# Nanobody substitutions against quinol monooxygenase YgiN

The target is quinol monooxygenase YgiN from Bacteroidota.

Target sequence: MPINLTVVFKSKPEHIEDVRAMLLNLVEKSREEKACLQYDLHHGTKNPEIFIFHEIWESQEGLDLHDQQPYIKKLVAEIPALIQEPAAIYHTELLNL

Starting nanobody, numbered sequentially along the chain: EVQLVESGGGLVQPGGSLRLSCAASGFELGFFYMYWVRQAPGKGLEWVSEIGSLYGSTKYPDSVKGRFTISRDNAKNTLYLQMNSLRPEDTAVYYCAKGGVYSGDDGIDYRGQGTLVTVSS

Computed backbone of the complex, before any changes:
């Protein structure tokens, strides 16, 4: 069963470029994972502190393996100093095709 | 200052259930890996659950898998452990722990005072 996620990071104003670079690296690495069906990063145009992922994972097992990747563990260790609050994660479903 | 306050322990019969709570202050627990660990009388610390910070993935040792469920509520800054099908060997002081406990070091970076769970007839 595919897993659809929207993930929102809210950068500290002084760290926007650091967060941008870090999250772009995440896109590159996450898209190499076999279970990753979509991993798109959007940057807020009127709210430059906002970064939004739209992710689709093939299964819960695939998402669990992603969560254990070394680059995810590194992100988790480093990002608290750069963002205003914990990432918001929404499990969703697409209402239109 | 970092504080973790566990509650919800008590005396329960084998097969019973308890839900433990851990109120965190001084940090936002949603940023970090969080853990429940326990210490039975005369024993060392044993990890019993882990929840990941980003996607909330959970891990359990075989001794509690299927019986214990870790969860959190970031809005309340609170960690939970739902314990079902309790056994006498689950008797221990239960602690919630932040970060460094799971990294395999011999110490706990931050933990609360613990809450005693006694499983006995």
């Amino acid at each position: 069963m595919p897993i659809n996620l929207t993930v929102v990071f809210k950068s500290k104003p002084e760290h926007i470029e650091d967060v941008r670079a870090m999250l772009l690296n995440l896109v590159e690495k996450s898209r190499e994972e076999k279970a990753c069906l979509q991993y798109d990063l959007h940057h807020g145009t009127k709210n430059p502190e906002i970064f939004i992922f739209h992710e689709i994972w093939e299964s819960q097992e695939g998402l669990d393996l992603h969560d254990q990747q070394p680059y995810i563990k590194k992100l988790v260790a480093e990002i608290p100093a750069l963002i205003q609050e914990p990432a918001a994660i929404y499990h969703t479903e697409l209402l239109n095709l | 200052e970092v504080q973790l306050v566990e509650s919800g322990g008590g005396l329960v019969q084998p097969g019973g259930s308890l839900r433990l709570s851990c109120a965190a202050s001084g940090f936002e627990l949603g940023f970090f890996y969080m853990y429940w660990v326990r210490q039975a009388p005369g024993k060392g610390l044993e990890w019993v659950s882990e929840i990941g910070s980003l996607y909330g993935s959970t891990k359990y040792p075989d001794s509690v898998k299927g019986r214990f469920t870790i969860s959190r509520d970031n809005a309340k800054n609170t960690l939970y452990l739902q314990m079902n099908s309790l056994r006498p060997e689950d008797t221990a002081v239960y602690y919630c722990a932040k970060g460094g406990v799971y990294s395999g070091d011999d110490g706990i970076d931050y933990r609360g005072q613990g809450t005693l769970v006694t499983v006995s007839s």

All structures and binding changes described here are computational predictions, not experimental observations.

## The CDR1 and CDR2 contacts

The first design changes the binder's phenylalanine 31 to tyrosine and leucine 54 to isoleucine. Phe31, in CDR1, rests against target Pro80, Ile83, Glu85 and Pro86, while Leu54, in CDR2, meets target Phe9 and Val76. Set against the starting sequence, which is the first incumbent, this variant is predicted to be a weaker binder. It has no reliable modelled position on the target. An added hydroxyl or a shifted branch point may fit these largely nonpolar patches poorly, but the two effects cannot be separated.

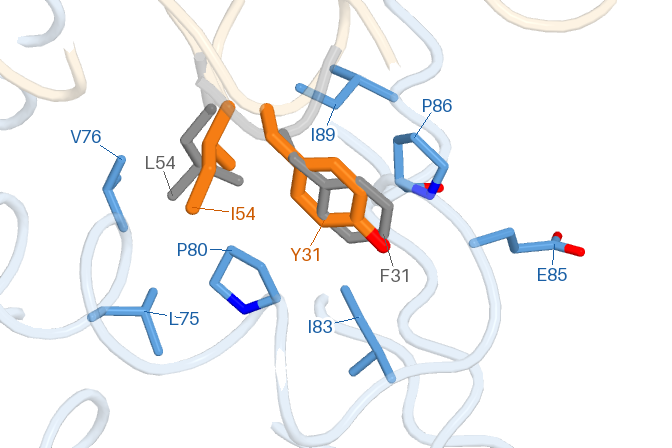
Phenylalanine 31 to tyrosine and leucine 54 to isoleucine, with old side chains gray, new ones orange, and target residues including Val76, Pro80, Ile83 and Pro86 blue. Only one of the repeated predictions is pictured each time, with dashes for its possible hydrogen bonds; the text counts only contacts that most of the models share.

Next, the binder's tyrosine 55 is changed to asparagine. This CDR2 tyrosine lies against target Leu5, Glu55, Leu63, His66 and Asp67, and hydrogen-bonds to target Tyr39, Glu55 and His66. The variant is expected to bind worse than the incumbent. No dependable complex emerges. Asparagine can form hydrogen bonds, but is probably too short to reach the same partners or fill the ring's space.

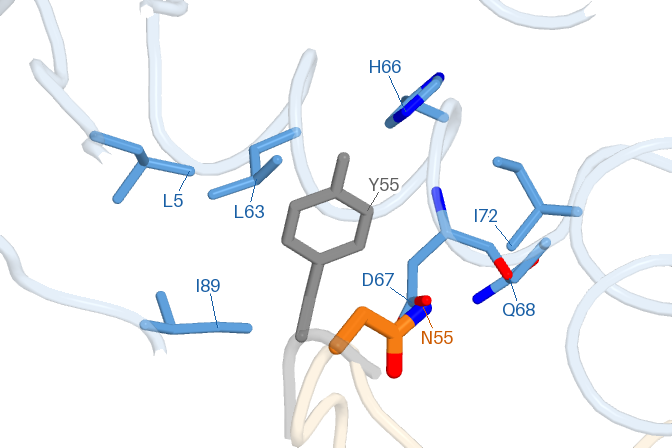
Tyrosine 55 to asparagine, near target Leu5, Leu63, His66 and Asp67.

Also in CDR2, serine 53, which only grazes target Val76, is changed to phenylalanine. With this substitution, predicted affinity falls below the incumbent's. The binder's placement becomes uncertain, so contacts offer no explanation, though a large ring may crowd the target helix bearing Val76.

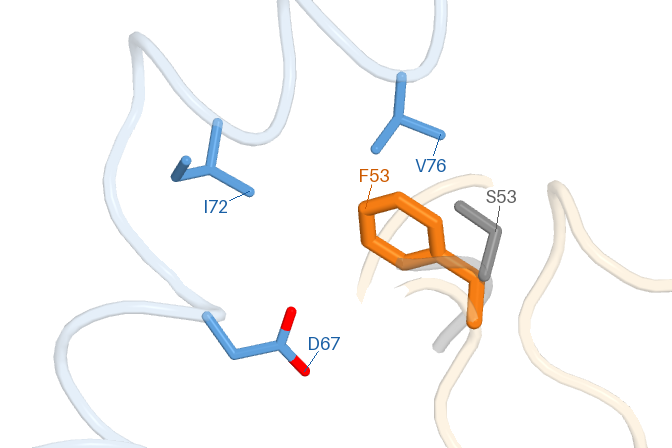
Serine 53 to phenylalanine, beside target Asp67, Ile72 and Val76.

## CDR3 and the CDR2 loop

In CDR3, tyrosine 102 is changed to glycine, removing a ring that has no consistent contact with the target. Compared with the incumbent, this variant is a stronger binder in the prediction, and it takes over. Gly102 makes no lasting contact either, but other binder residues gain some: Phe32 meets target Pro80, while Tyr33 leans on target Lys73 and hydrogen-bonds to the backbone of target Asp67. The benefit seems indirect, perhaps arising from how the loops settle.

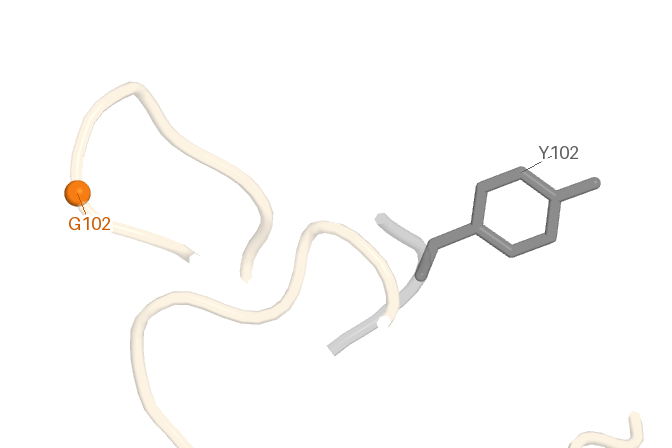
Tyrosine 102 to glycine, with no target residue close enough to be drawn.

Keeping Gly102, the next design changes serine 53 to proline and glycine 104 to valine. Binder Ser53 only brushes target Val76, and Gly104 in CDR3 has no regular partner. The variant is predicted to bind better and becomes the incumbent, carrying both substitutions forward.

Pro53 now sits against target Val76, Val104 remains unengaged, and binder Lys59 gains a hydrogen bond to target Gln68. The recently acquired contacts of binder Phe32 and Tyr33 disappear. Proline may supply a compact nonpolar surface and stiffen the loop where phenylalanine is too bulky, although a contribution from Val104 cannot be excluded.

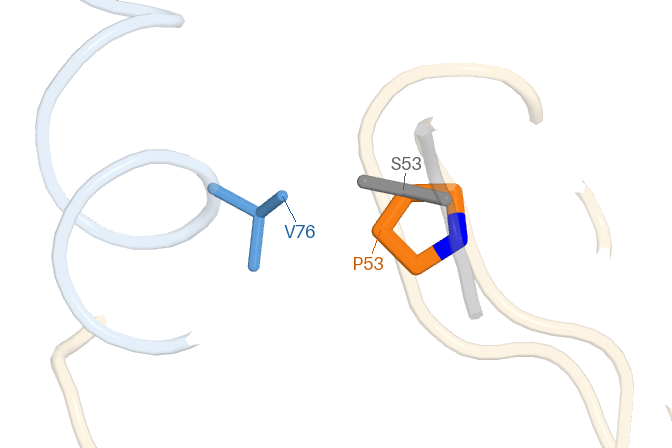
Serine 53 to proline, beside target Val76.

## CDR1 and the target's Asp67 helix

The binder's glutamate 28, a CDR1 residue lying against Pro86 in a target loop, is changed to aspartate. Computed affinity holds steady, and the incumbent stays. Asp28 still reaches Pro86 and keeps the negative charge, suggesting that this contact does not need the longer side chain.

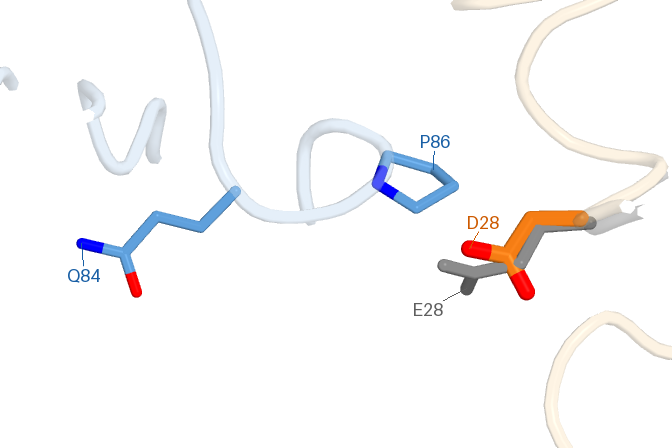
Glutamate 28 to aspartate, near target Gln84 and Pro86.

The following design combines phenylalanine 31 to arginine with serine 57 to aspartate. Binder Phe31 covers target Pro80, Ile83, Glu85 and Pro86. Ser57, in CDR2, hydrogen-bonds to target Asp64 and Asp67, and also engages Asp67 through its backbone and by close packing. Against the incumbent, the variant is predicted to be a far weaker binder.

No trustworthy bound arrangement is found. Asp57 would put a negative charge beside two target carboxylates, and Arg31 would bring a flexible, charged group to a mostly nonpolar patch. Either could account for the loss.

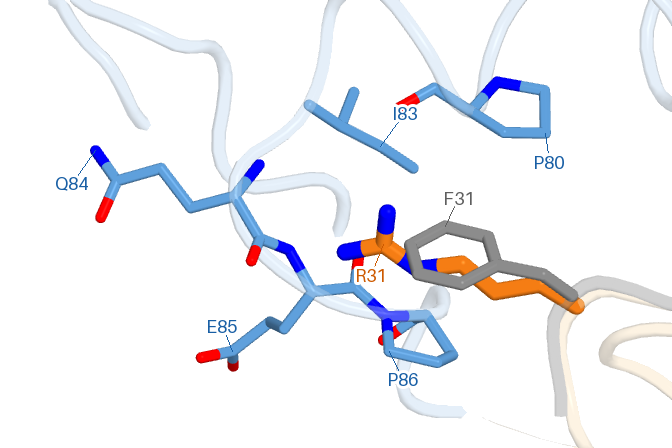
Phenylalanine 31 to arginine, near target Pro80, Ile83, Glu85 and Pro86.

Leucine 29 to isoleucine alters a CDR1 residue with no persistent target contact. The variant is expected to bind about as well as the incumbent and is not kept. Ile29 finds no steady partner either, so this exchange of similar side chains probably leaves the binding surface much as it is.

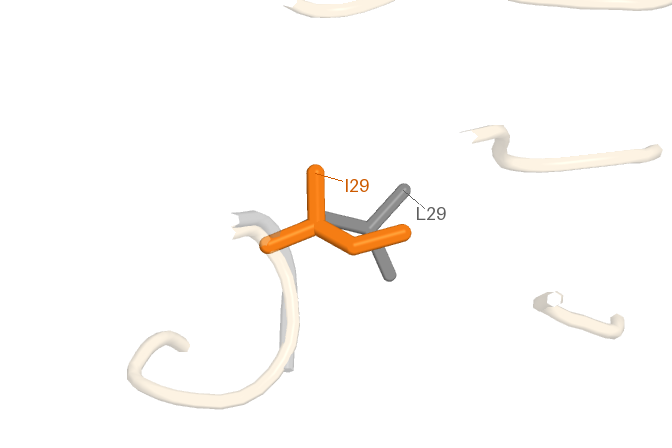
Leucine 29 to isoleucine, with no target residue near enough to show.

Phenylalanine 31 to tyrosine returns, now with tyrosine 55 to valine. Binder Phe31 occupies the target patch around Pro80 and Pro86, and Tyr55 the site lined by target Leu5, Glu55, Leu63, His66 and Asp67. With this pair, modelled affinity falls far below the incumbent's. The complex cannot be placed with confidence. Valine lacks both the reach and the hydroxyl of Tyr55, a plausible cause, but Tyr31 may share the responsibility.

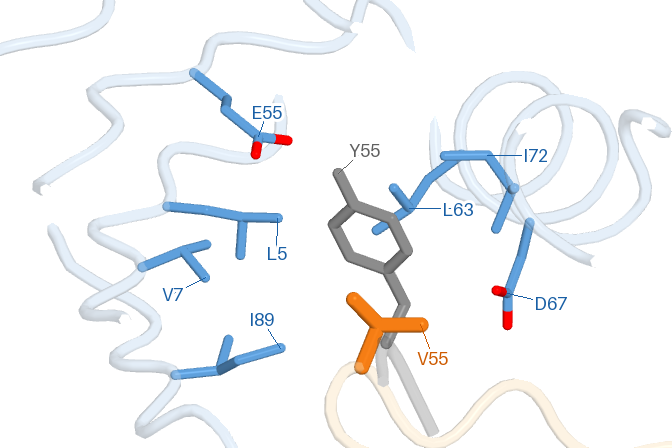
Tyrosine 55 to valine, among target Leu5, Glu55, Leu63 and Asp67.

Glycine 56 to arginine adds a long side chain at a CDR2 position that only skims target Asp67. The variant is predicted to bind far worse than the incumbent. Arg56 forms no salt bridge with Asp67 and makes only glancing contact with target Gln60 and His91. The loop may need glycine's small size or backbone freedom here; a nearby acid does not ensure that a positive charge will help.

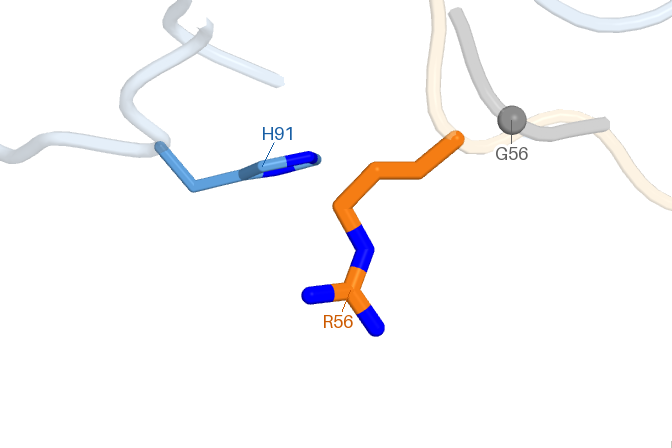
Glycine 56 to arginine, with target His91.

In the same loop, glycine 52, which has no stable target contact, is changed to serine. Predicted affinity rises, and this design becomes the incumbent. Ser52 hydrogen-bonds to target Asp67, already a partner of binder Ser57. A small hydroxyl group appears to suit this carboxylate, adding a bond while taking up little room.

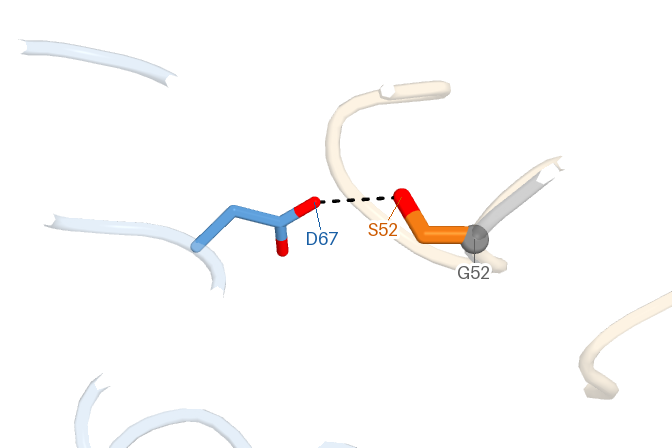
Glycine 52 to serine, beside target Asp67.

## Around target Pro86, Ala77 and the strands

The next design pairs glutamate 28 to aspartate with valine 101 to proline. Binder Glu28 rests on target Pro86, and Val101 in CDR3 just reaches target Ala77. Set against the incumbent, the variant is computed to be an equivalent binder, and neither substitution is retained. Asp28 and Pro101 reproduce the earlier contacts, which probably explains why little changes.

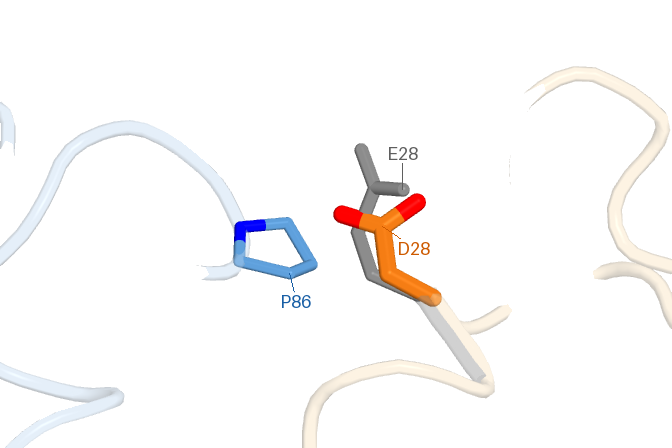
Glutamate 28 to aspartate, beside target Pro86.

The binder's tyrosine 55 is then changed to isoleucine. In the incumbent, it nestles among target Leu5, Glu55, Leu63, His66, Asp67, Ile72 and Ile89, hydrogen-bonding to Glu55 and His66. The variant is expected to bind far worse.

Ile55 still meets target Leu63, His66 and Asp67, but loses the hydrogen bonds and the contacts with Ile72 and the strand residues Leu5, Glu55 and Ile89. Together with the asparagine result, this suggests that neither polarity nor hydrophobicity is enough in a shorter side chain. Tyrosine offers both, with the length to span the site.

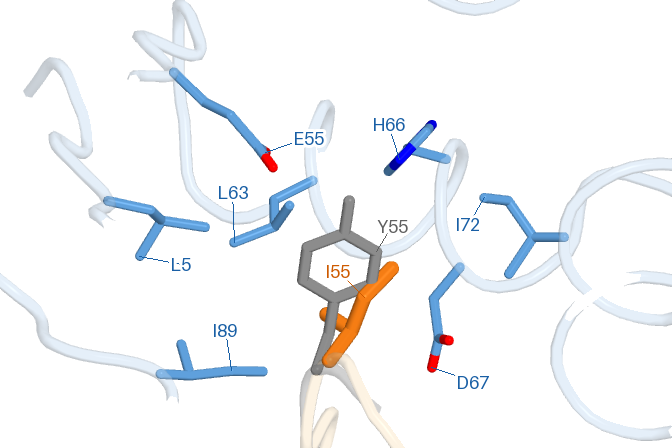
Tyrosine 55 to isoleucine, among target Leu5, Glu55, Leu63, His66, Asp67, Ile72 and Ile89.

Another design changes phenylalanine 31 to leucine and leucine 54 to tryptophan. Binder Phe31 lies on target Pro80, Ile83, Glu85 and Pro86, and Leu54 on target Phe9 and Val76. Predicted affinity drops sharply from that of the incumbent. The binding geometry is unresolved. Leucine may underfill the first patch or tryptophan overfill the second, so keeping both positions hydrophobic appears insufficient.

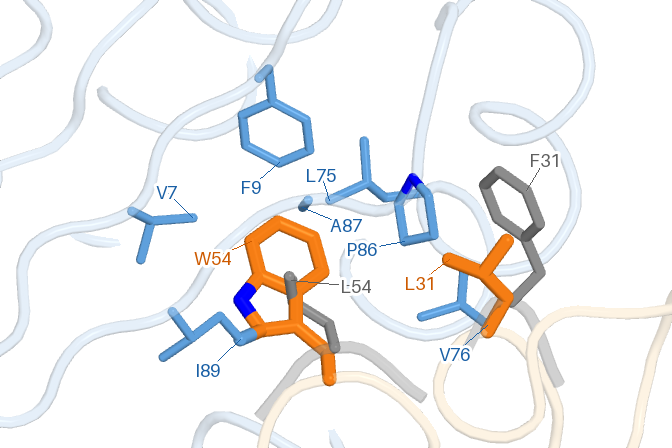
Leucine 54 to tryptophan and phenylalanine 31 to leucine, near target Phe9, Val76 and Pro86.

Glutamate 28 to aspartate is tried alone again, at the binder's contact with target Pro86, now with Ser52 present. The variant is modelled as an equivalent binder to the incumbent, and Glu28 stays. Asp28 preserves the contact, again suggesting that either acid serves.

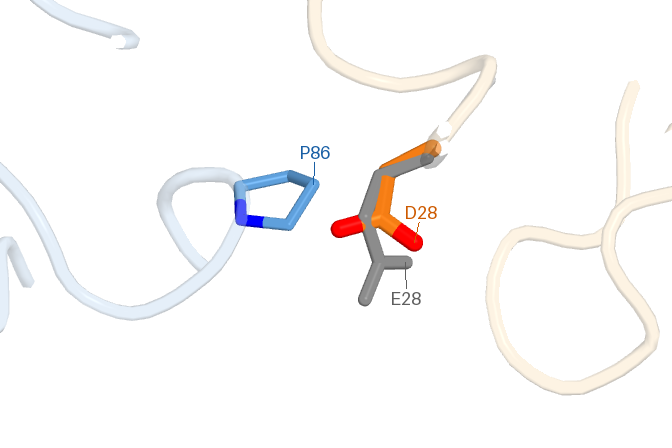
Glutamate 28 to aspartate, with target Pro86.

Still in CDR1, glutamate 28 to isoleucine is combined with glycine 30 to isoleucine. Glu28 lies against target Pro86, which Gly30 touches only lightly. The variant is predicted to bind worse than the incumbent.

Ile28 keeps the Pro86 contact, and Ile30 meets target Ala87. However, binder Phe31 gains target Ile79 while losing Glu85 and Pro86, and binder Ser57 no longer packs against target Asp67. The added bulk may displace established contacts, though neither substitution is tested alone.

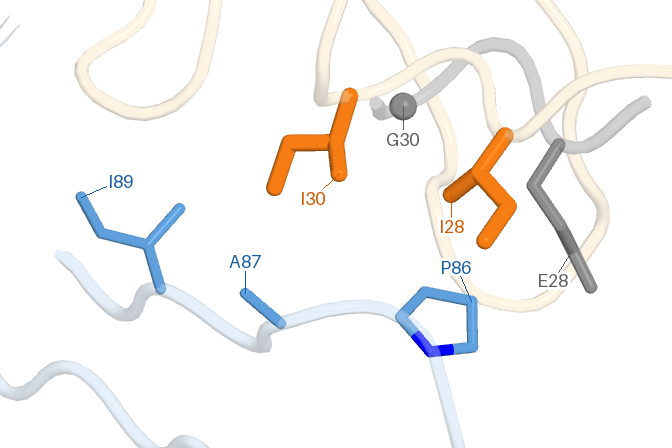
Glutamate 28 to isoleucine and glycine 30 to isoleucine, near target Pro86, Ala87 and Ile89.

In CDR3, glycine 102 to tyrosine is paired with aspartate 106 to glycine. Gly102 now brushes target Ala77, while Asp106 has no sustained target contact. Computed affinity holds steady, and the incumbent remains. Tyr102 settles against Ala77, and Gly106 finds no partner. Tyrosine at 102 is therefore not always costly: its effect may depend on the intervening substitutions or be offset by Gly106.

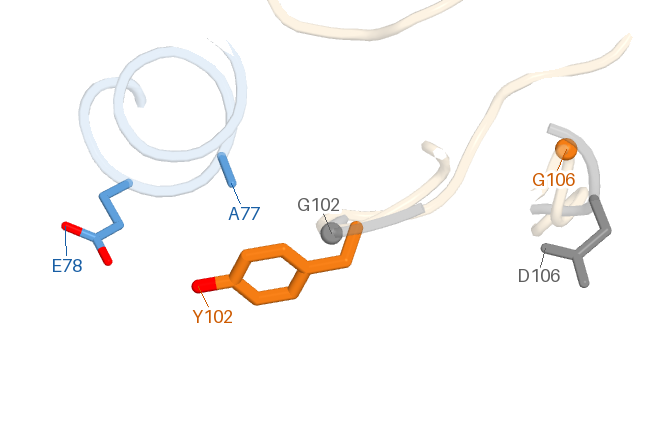
Glycine 102 to tyrosine and aspartate 106 to glycine, near target Ala77 and Glu78.

## The whole interface

The best design carries glycine 52 to serine, serine 53 to proline, tyrosine 102 to glycine and glycine 104 to valine. It is predicted to bind far better than the starting nanobody, and its interface is modelled with confidence.

Final sequence: EVQLVESGGGLVQPGGSLRLSCAASGFELGFFYMYWVRQAPGKGLEWVSEISPLYGSTKYPDSVKGRFTISRDNAKNTLYLQMNSLRPEDTAVYYCAKGGVGSVDDGIDYRGQGTLVTVSS

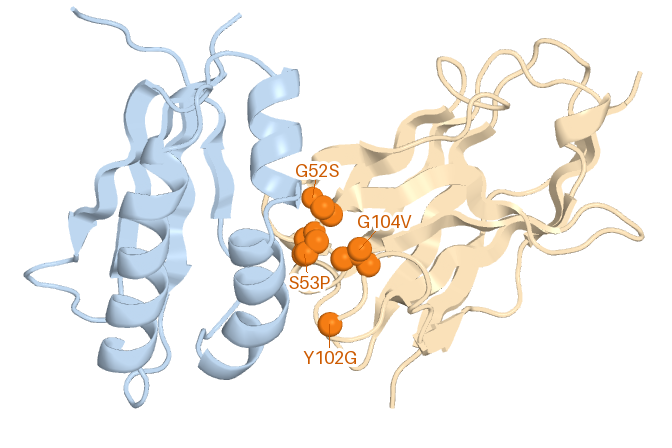
The final complex, with the target pale blue, the binder pale orange and side chains that differ from the start shown as orange spheres.

The predictions favor an interface carried mainly by CDR2. Binder position 55 calls for tyrosine, whose ring spans the site between the target's helical and strand residues and whose hydroxyl can bond to target Glu55 and His66. Small hydrogen-bond donors suit the acidic helix, with binder Ser52 and Ser57 sharing target Asp67 and Ser57 also reaching Asp64. Modestly sized nonpolar residues, binder Pro53 and Leu54, cover the target's Val76 and Phe9 patch, and glycine is preferred to arginine at binder position 56.

In CDR1, the predictions favor keeping Phe31 against target Pro80, Ile83, Glu85 and Pro86, although it is only ever replaced alongside another residue. Binder position 28 accepts either acid, and position 29 leucine or isoleucine. CDR3 makes little direct contact and seems to act indirectly.

The binder changes to avoid are shorter side chains at 55 and bulky ones at 53 or 56. On the less direct evidence of paired substitutions, the predictions also disfavor a negative charge at 57, reshaping 31 or 54, and isoleucines at 28 and 30 together.